The site on this target sets a mixed problem. A greasy helical strip wants to be covered by nonpolar side chains, but it is hemmed in by arginines that want acidic partners. Alongside runs a loop with exposed backbone, and beyond it sit a few acids that call for positive charge. A binder has to meet all of these demands at once, with each kind of side chain in its proper place.

The target is an M67 family metallopeptidase from an Alphaproteobacteria bacterium, and the binder is a small helical protein. Every structure here is a model and every outcome a computer's estimate of binding; nothing has been measured.

Target sequence: MTVSAVSLAAADLAALARAAEETFPDEACAILEGTVTGTVVQVERVHLAPNVAADRRLAFEVDPRVLLRLHRELRGTPRDIVGVWHSHPDGNATPSATDFARTYDPSLAWIITGVTGAGATASRAFRVDSVAFAEVALTERRS

Starting binder sequence: MESRRDRERRQIERFIRTARRLLDADGSRDIAEIALEFVDEIADDYPNFSDAIEDFKNEIRRAMRRR

In silico complex, binder last:
């Protein structure tokens, strides 16, 4: 299955933007919980997580205890971990080579939010294929 | 359409794959303990995973001994 879009509530996207601003100049990160409908990743819950990377200005690492516990809690439910979000404090919502080298589950979608001292800029969504990130549509659901 | 049993199989496989990566990268006792709790929860219910589960248990035990 090839992901064509990532969809999330406008309130969740706003919360991610605020987390990026509050965490600047470090990278913020989150785990995305939801379902897949056709080719669309439906994000239903956002789980902000501590960034435990050694140099948080340049990299992110979601706290692995949070990640594993969430996988365990979602087992047997219709929802799953469907993606990861993080912020880029250089303002550029483009995935880096370091981001690609750190993919561990190519089925996960990625959302990246650029952020500067002036605030959050753009958010963009990506899927992982065998050689690179490929950008997909990012849509906001109104509640 | 994915059945409930097929979805749960996929979820178990994803947990095991993710835990292996994290044990290989960091190997902390907390990660190993979470992984063992998961294995204990599922061991009797999923005999079709028995070889993979046993291999994973051995990997966790080795990781805990090395620290």

On the target, L67, L68 and H71 form the middle of the strip, with R65, R69, R72 and R75 around it. The loop from R75 to R79 follows, and D80 and D105 are the acids. The binder uses two helices. Its helix 1 carries R7, Q11, R14, F15, T18 and residue 21 across the strip, loop and acids; its helix 2 carries residues 30 to 42 along the target's arginines. Each round changes the parent, the best design so far, and a set of swaps is carried forward only if it is predicted to improve on that parent.

The first round combines E13A, R14K and F15D, all on the binder's helix 1. E13 has no steady target contact. R14 forms salt bridges with target D80 and D105 and hydrogen-bonds to the backbone of I81, while F15 lies against L68 and H71. The result is a large predicted loss, and the parent stays. The model finds no placement it can trust, so there are no new contacts to read. D15 probably hurts, since it puts a charge where an aromatic ring covered a leucine, but three swaps came together.

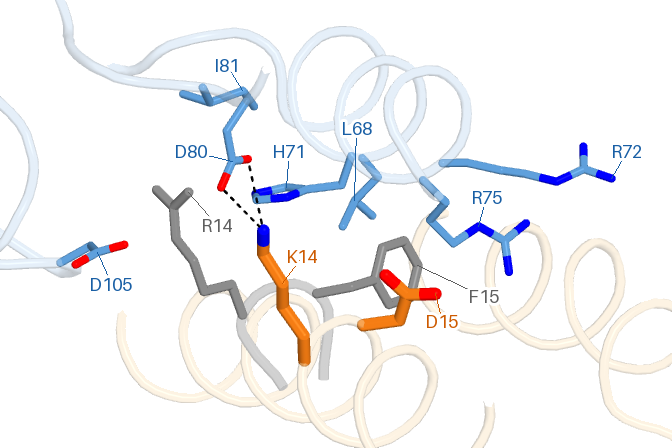
Binder swaps R14K and F15D near target L68, H71, D80 and D105, with old side chains in gray, new ones in orange and target residues in blue. Only one of the repeated predictions is pictured each time, with dashes for its possible hydrogen bonds; the discussion ignores those that don't recur across predictions.

Next come R4T, R7G and R14Y. R4 touches nothing steadily; R7 hydrogen-bonds to the backbone of target T77 and rests on P78; R14 has the acid contacts just described. Predicted affinity falls sharply, and the parent is kept. Again the variant has no dependable pose. Tyrosine lacks the positive charge that R14 offers to D80 and D105, and glycine has no side chain to reach T77, so either could contribute.

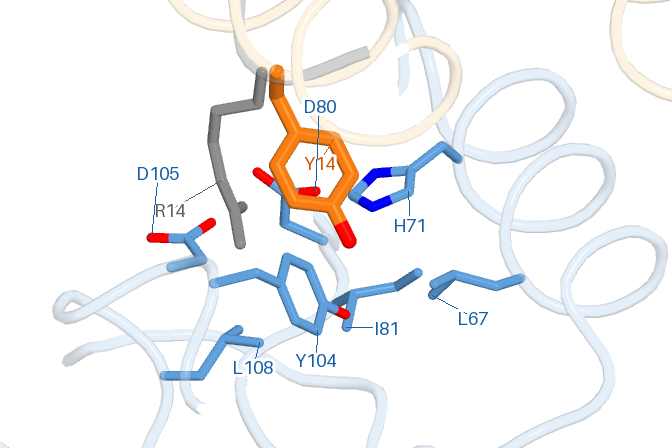
Binder swap R14Y, laid onto the earlier design's pose, near target H71, D80, I81 and D105.

The following round pairs Q11R with F15W. Q11 sits over the target loop, hydrogen-bonding to the backbone of L74, G76, T77 and R79 and lying against R75. F15 covers L68 and H71. The pair makes a far poorer predicted binder and is dropped. No reliable contacts emerge. One plausible reason is that R11 brings a second positive charge close to target R75; the bulkier tryptophan may also fit badly.

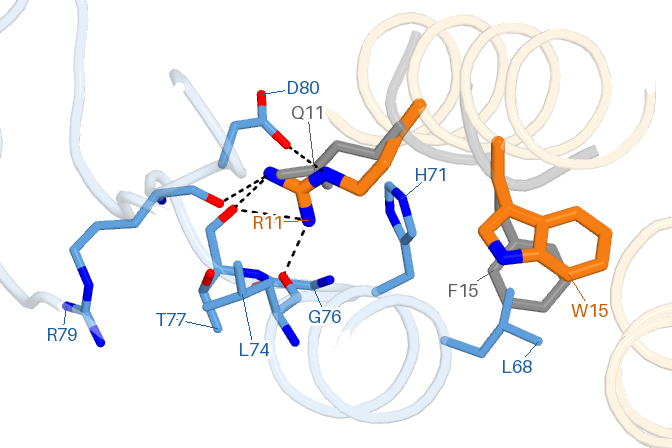
Binder swaps Q11R and F15W near target L68, H71, G76, T77 and R79.

Q11N, I34F and F38Y are tried together. Q11 has the same loop contacts as before. On helix 2, I34 nestles among target R65, L68 and R69, and F38 lies against R72 and R75. The outcome is another large predicted loss, leaving the parent unchanged and the new side chains without a settled position. Asparagine is shorter than glutamine and may not span the same stretch of loop, though the two helix 2 swaps could matter as much.

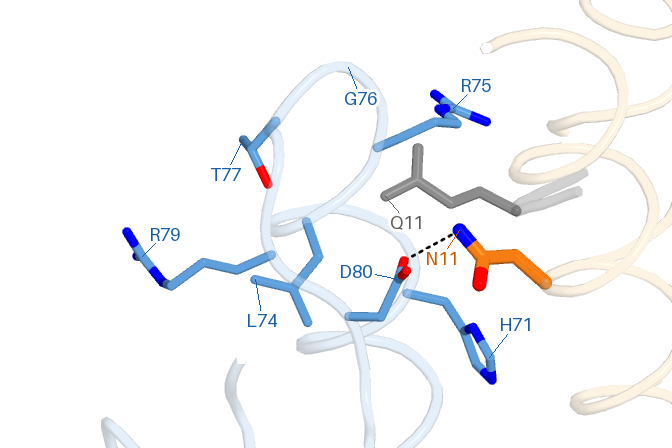
Binder swap Q11N near target L74, R75, G76, T77 and R79.

E8H, R17K and I34M follow. E8 has a salt bridge with target R75 and also touches G76; R17 has a salt bridge with D105; I34 has its contacts with R65, L68 and R69. Together they give a predicted gain, and all three enter the new parent. H8 now hydrogen-bonds to R75, K17 only grazes Y104, and M34 keeps R65 and L68 but not R69. Elsewhere Q11 gains a hydrogen bond to D80 and T18 one to H71. These indirect gains may help, but the contacts don't show which swap matters.

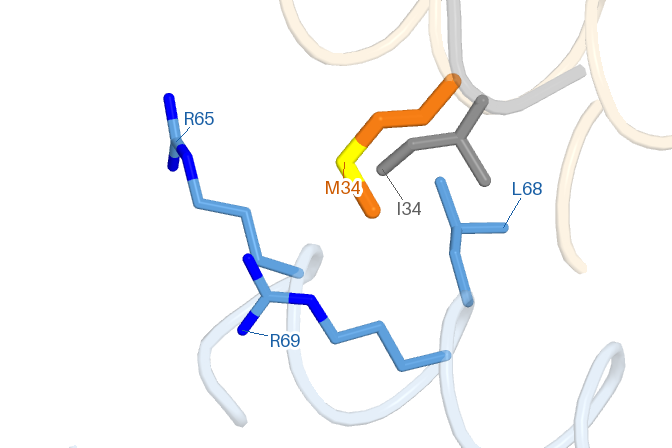
Binder swap I34M near target R65, L68 and R69.

The new parent is tested with R21Y and F38L. R21, on helix 1, lies against target Y104. F38 touches H71, R72 and R75. This is a better predicted binder, so both swaps are carried forward. Y21 still meets Y104 and adds hydrogen bonds to E61 and R102, while L38 rests on L68 and R72. E41 also gains a salt bridge with R75, although H8 loses its contacts there. Replacing a positive residue with a polar aromatic one beside R102 probably eases repulsion; the share owed to L38 is unknown.

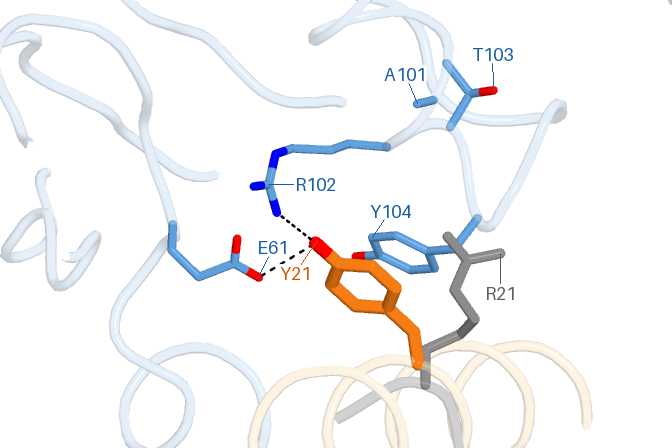
Binder swap R21Y near target E61, R102 and Y104.

Now R7H, Q11R and I31E are made at once. R7 hydrogen-bonds to the backbone of T77, Q11 holds the loop backbone and lies on R75, and I31, on helix 2, covers target P64 and R65. Predicted affinity drops a long way, and the parent stands. The model gives no trustworthy arrangement for the new residues. R11 again sets positive charge near R75, and E31 gives up a nonpolar surface next to P64; the round can't separate them.

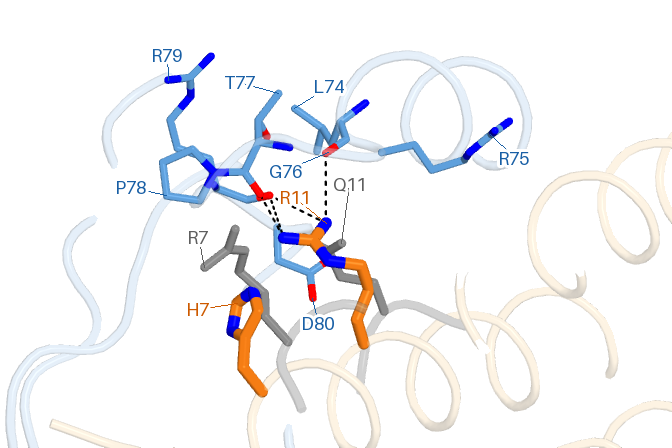
Binder swaps Q11R and R7H near target R75, G76, T77, P78 and R79.

The next pair is T18R and Y21F. T18 fits against target L67, H71 and Y104 and hydrogen-bonds to H71. Y21 hydrogen-bonds to E61 and R102 and lies on Y104. The pair is a much poorer predicted binder and is set aside, with its pose unresolved. F21 has no hydroxyl with which to make those hydrogen bonds, and R18 is far larger than the threonine it replaces. Either change could account for the loss.

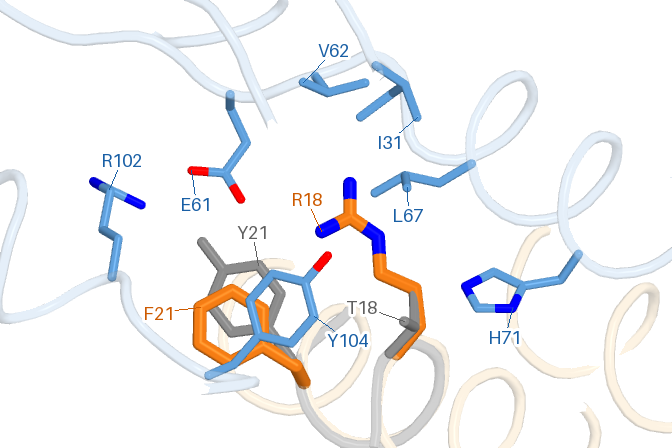
Binder swaps T18R and Y21F, laid onto the earlier design's pose, near target E61, L67, H71, R102 and Y104.

R7Q, T18I and D30F are then combined. R7 reaches the backbone of T77, T18 has its contacts with L67, H71 and Y104, and D30, on helix 2, forms a salt bridge with target R65. A large predicted loss follows, and none of the three is kept. No firm contacts can be assigned. Phenylalanine can't replace the charge that D30 offers to R65, and isoleucine can't keep T18's hydrogen bond to H71, so both are reasonable suspects.

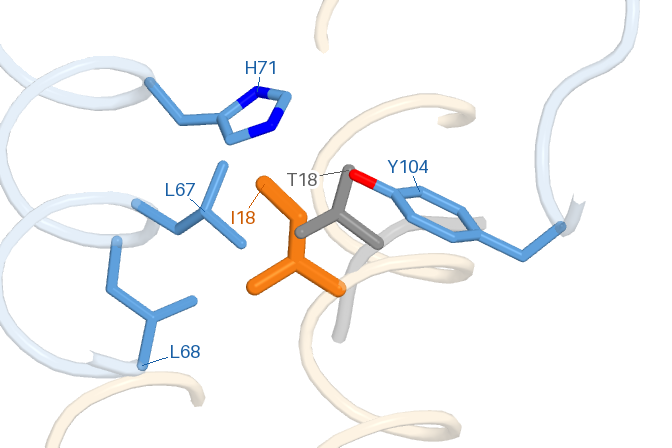
Binder swap T18I, laid onto the earlier design's pose, near target L67, L68, H71 and Y104.

T18V, Y21V and M34S make up the next set. T18 and Y21 have the contacts already given, and M34 lies against R65 and L68. Predicted affinity falls heavily, so the parent is unchanged. The model can't place this variant with any certainty either. Both valines lack a hydroxyl, and serine offers much less nonpolar surface to L68 than methionine does. The losses probably add up, but their shares can't be told apart.

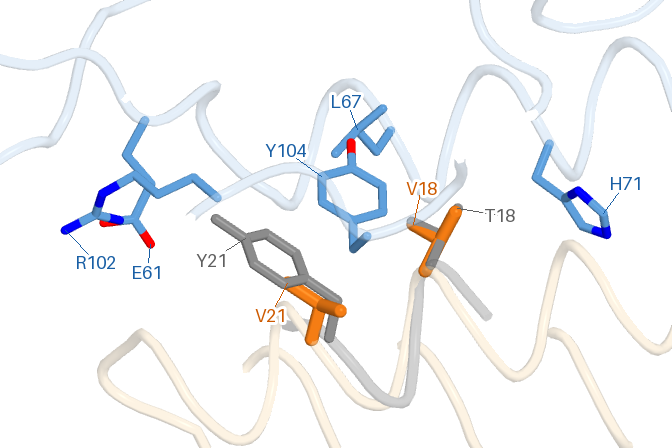
Binder swaps T18V and Y21V near target E61, L67, H71, R102 and Y104.

A round of charge changes brings R7E, Y21K and E41R. R7 contacts the backbone of T77, Y21 contacts E61, R102 and Y104, and E41, on helix 2, forms salt bridges with target R72 and R75. The set is a far poorer predicted binder and goes no further, leaving no dependable contacts to describe. R41 would face two arginines with like charge, and K21 would sit near R102, so repulsion is a likely cause.

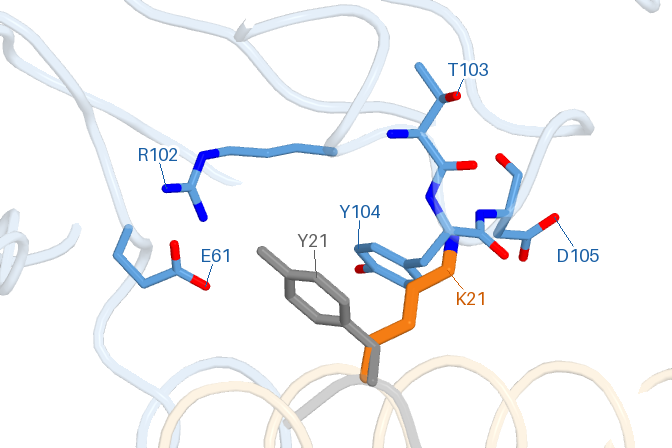
Binder swap Y21K, laid onto the earlier design's pose, near target E61, R102, Y104 and D105.

R14K comes back, now with L38I. In this parent R14 has salt bridges with D80 and D105, hydrogen bonds to S107 and the I81 backbone, and lies against H71, D80 and L108. L38 covers L68 and R72. The pair brings a predicted gain and becomes part of the parent. K14 keeps D105, S107 and the I81 backbone but gives up D80, while I38 touches the same residues as leucine did. M34 regains R69, and D45 forms a salt bridge with R75. The listed contacts don't settle why this is better.

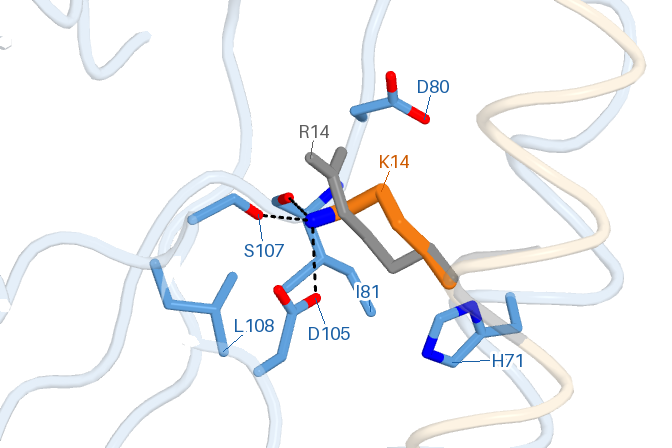
Binder swap R14K near target D80, I81, D105 and S107.

Two phenylalanines are tried next on helix 2, I31F and I38F. I31 lies on P64 and R65, and I38 on L68 and R72. Predicted affinity falls by a wide margin, and the parent holds. This time the pose can be read: F31 covers P64 and L68, and F38 spreads over L68, H71, R72 and R75. Yet L22 loses L68, M34 loses R69, and E37 loses its salt bridge with R72. The bulkier rings may displace their neighbors, though which one does so is unclear.

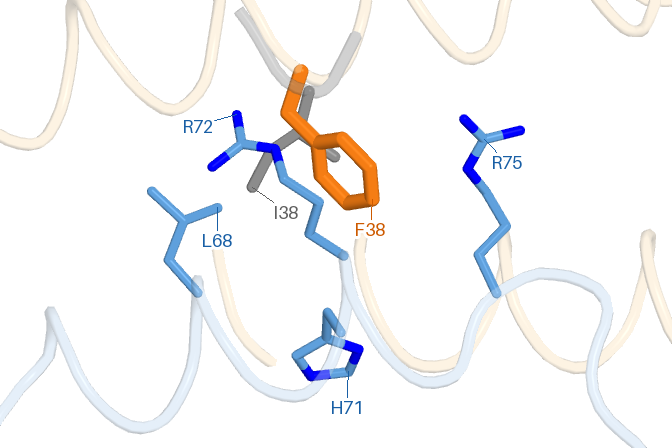
Binder swap I38F near target L68, H71, R72 and R75.

Y21V and E41W come as a pair. Y21 now hydrogen-bonds to R102 and lies on Y104, and E41 holds R72 and R75 by salt bridges. The predicted loss is large, and both swaps are discarded. No pose stands out as credible. Valine can't make the hydrogen bond to R102, and tryptophan has no negative charge for the two arginines, so a loss at either end is plausible.

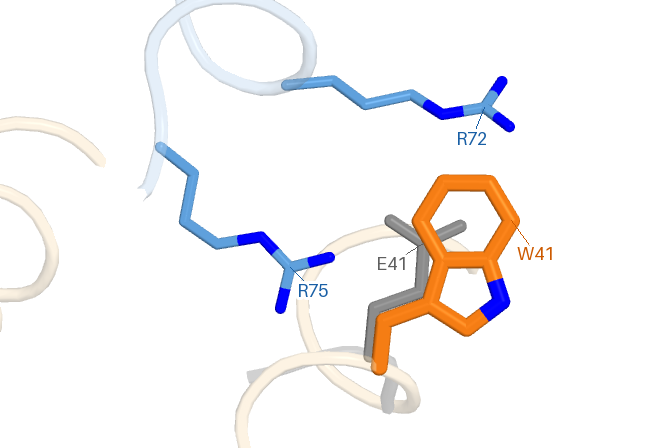
Binder swap E41W near target R72 and R75.

F15D returns with R9A. F15 covers L68 and H71, whereas R9 has no steady target contact. The result is a far poorer predicted binder, and the parent remains. Where the new side chains go is uncertain. Because R9 touches nothing, suspicion falls more on D15, which removes nonpolar cover from L68, but R9A hasn't been tested alone.

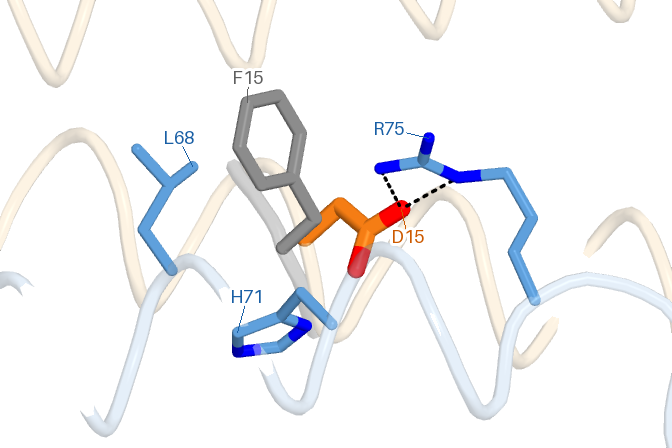
Binder swap F15D near target L68, H71 and R75.

F15D is also made with T18S and I38F. F15 lies on L68 and H71, T18 meets L67, H71 and Y104, and I38 covers L68 and R72. Predicted affinity again falls far, and nothing is carried forward. D15 does find polar partners, with a hydrogen bond to H71 and a salt bridge with R75. S18 keeps much of threonine's role, and F38 touches L68, H71 and R72. However, D30 loses its salt bridge with R65, and M34 loses L68. The new polar contacts apparently don't repay the lost nonpolar cover.

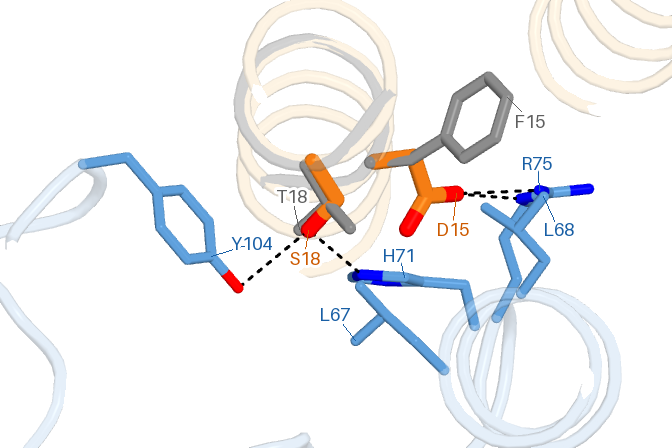
Binder swaps T18S and F15D near target L67, L68, H71, R75 and Y104.

With T18 left alone, F15D and I38F are tried as a pair. The old residues have the same contacts, F15 with L68 and H71, I38 with L68 and R72. There is still a large predicted loss, and the parent is retained. D15 bonds to H71 and R75 as before, and F38 meets L68 and H71 but not R72. R7 and H8 gain touches on the loop, while L22 loses L67 and D30 loses R65. Uncovering L68 at position 15 remains the simplest explanation, with F38 a possible accomplice.

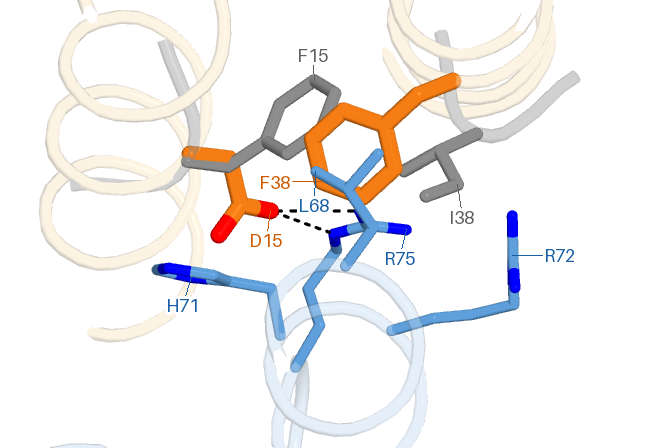
Binder swaps I38F and F15D near target L68, H71, R72 and R75.

F15D then appears with R20H. F15 has its usual place on L68 and H71, and R20 makes no steady contact with the target. Once more this is a much poorer predicted binder, so the parent carries on. D15 repeats its contacts with H71 and R75, and H20 touches nothing steadily. T18 loses Y104, I31 loses R65 and M34 loses R69. With residue 20 idle before and after, the loss probably comes mainly from trading the aromatic ring for a charge.

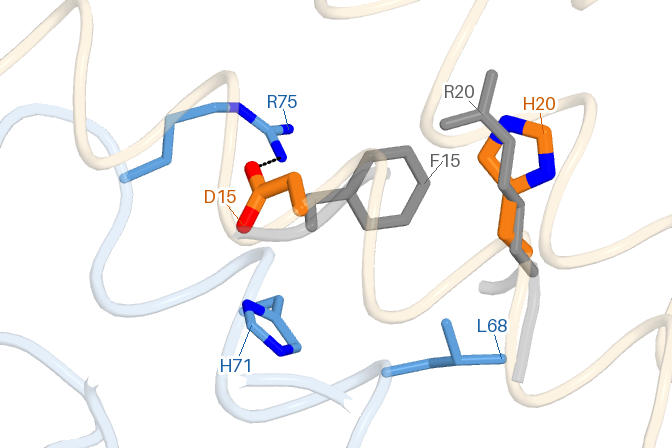
Binder swaps F15D and R20H near target L68, H71 and R75.

The last round joins R5A, D30E and I38F. R5 has no steady target contact, D30 forms a salt bridge with R65, and I38 lies on L68 and R72. It gives a plain predicted loss, and the parent stays. A5 remains idle, E30 only skims R65, and F38 reaches H71, R72 and R75 but leaves L68. E41 also loses its salt bridge with R75. The weaker charge pairing on helix 2 fits the result, though no single swap can be blamed.

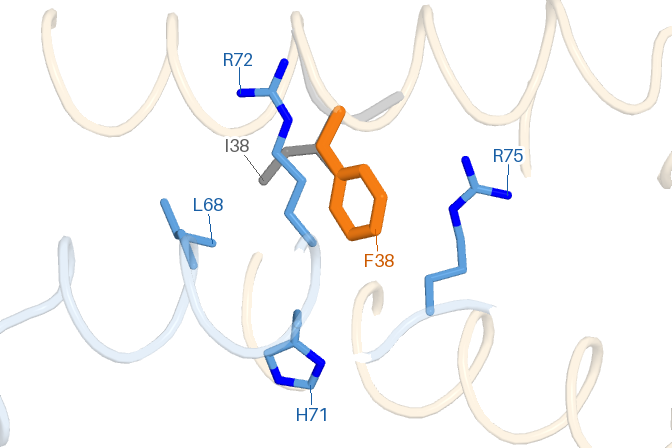
Binder swap I38F near target L68, H71, R72 and R75.

The overall best is therefore the parent set by R14K and L38I. It differs from the starting design by E8H, R14K, R17K, R21Y, I34M and F38I, and it is predicted to bind far better than that start.

Final binder sequence: MESRRDRHRRQIEKFIKTARYLLDADGSRDIAEMALEIVDEIADDYPNFSDAIEDFKNEIRRAMRRR

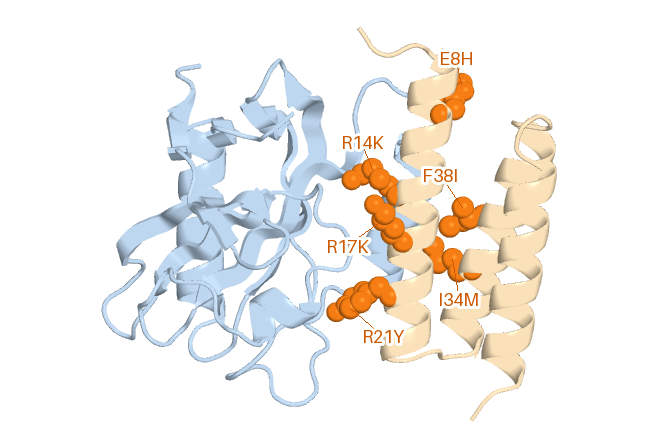
The whole final complex, with the target in pale blue, the binder in pale orange and the side chains changed from the start shown as orange spheres.

What does this target want from a binder? The predictions favor a nonpolar center on helix 1. F15 over L68 and H71 is the clearest case: every set with F15D is predicted to be far worse, including those whose other swap is at a residue with no target contact. F15W also fails, but only alongside Q11R. L22, never varied, adds cover over P64, L67 and L68.

Around that center, the modelled interface relies on polar side chains of the right size. Q11 serves the loop backbone, and both sets with arginine there and the one with asparagine do badly. T18 combines a small nonpolar face with a hydrogen bond to H71; sets with arginine, isoleucine, valine or serine all lose, though always in company. At position 21, tyrosine is favored beside R102 and Y104, and sets with phenylalanine, valine or lysine fall short.

Positive charge belongs near the acids. R10 pairs with D80, K17 with D105, and position 14 seems to accept lysine or arginine, whereas the set with tyrosine fails. R7 reaches the T77 backbone, and no set that replaces it is predicted to help.

Helix 2 needs acids facing the arginines: D30 for R65, E37 for R72, E41 for R72 and R75, and D45 for R75. Sets that remove or reverse the charge at 30 or 41 do poorly, and even D30E comes with a loss. Between these acids, I31, M34 and I38 supply nonpolar cover. Phenylalanine at 38 worked in the starting design, but sets that restore it later all lose, so an aliphatic side chain looks safer there, without being proven by itself.

The main things to avoid are a charge in the greasy center, extra positive charge beside the target's arginines, and swaps that drop a hydrogen-bonding group without replacing it. Most of these lessons come from swaps made together, so single changes at positions 11, 18, 21 and 38 would be the most useful next test.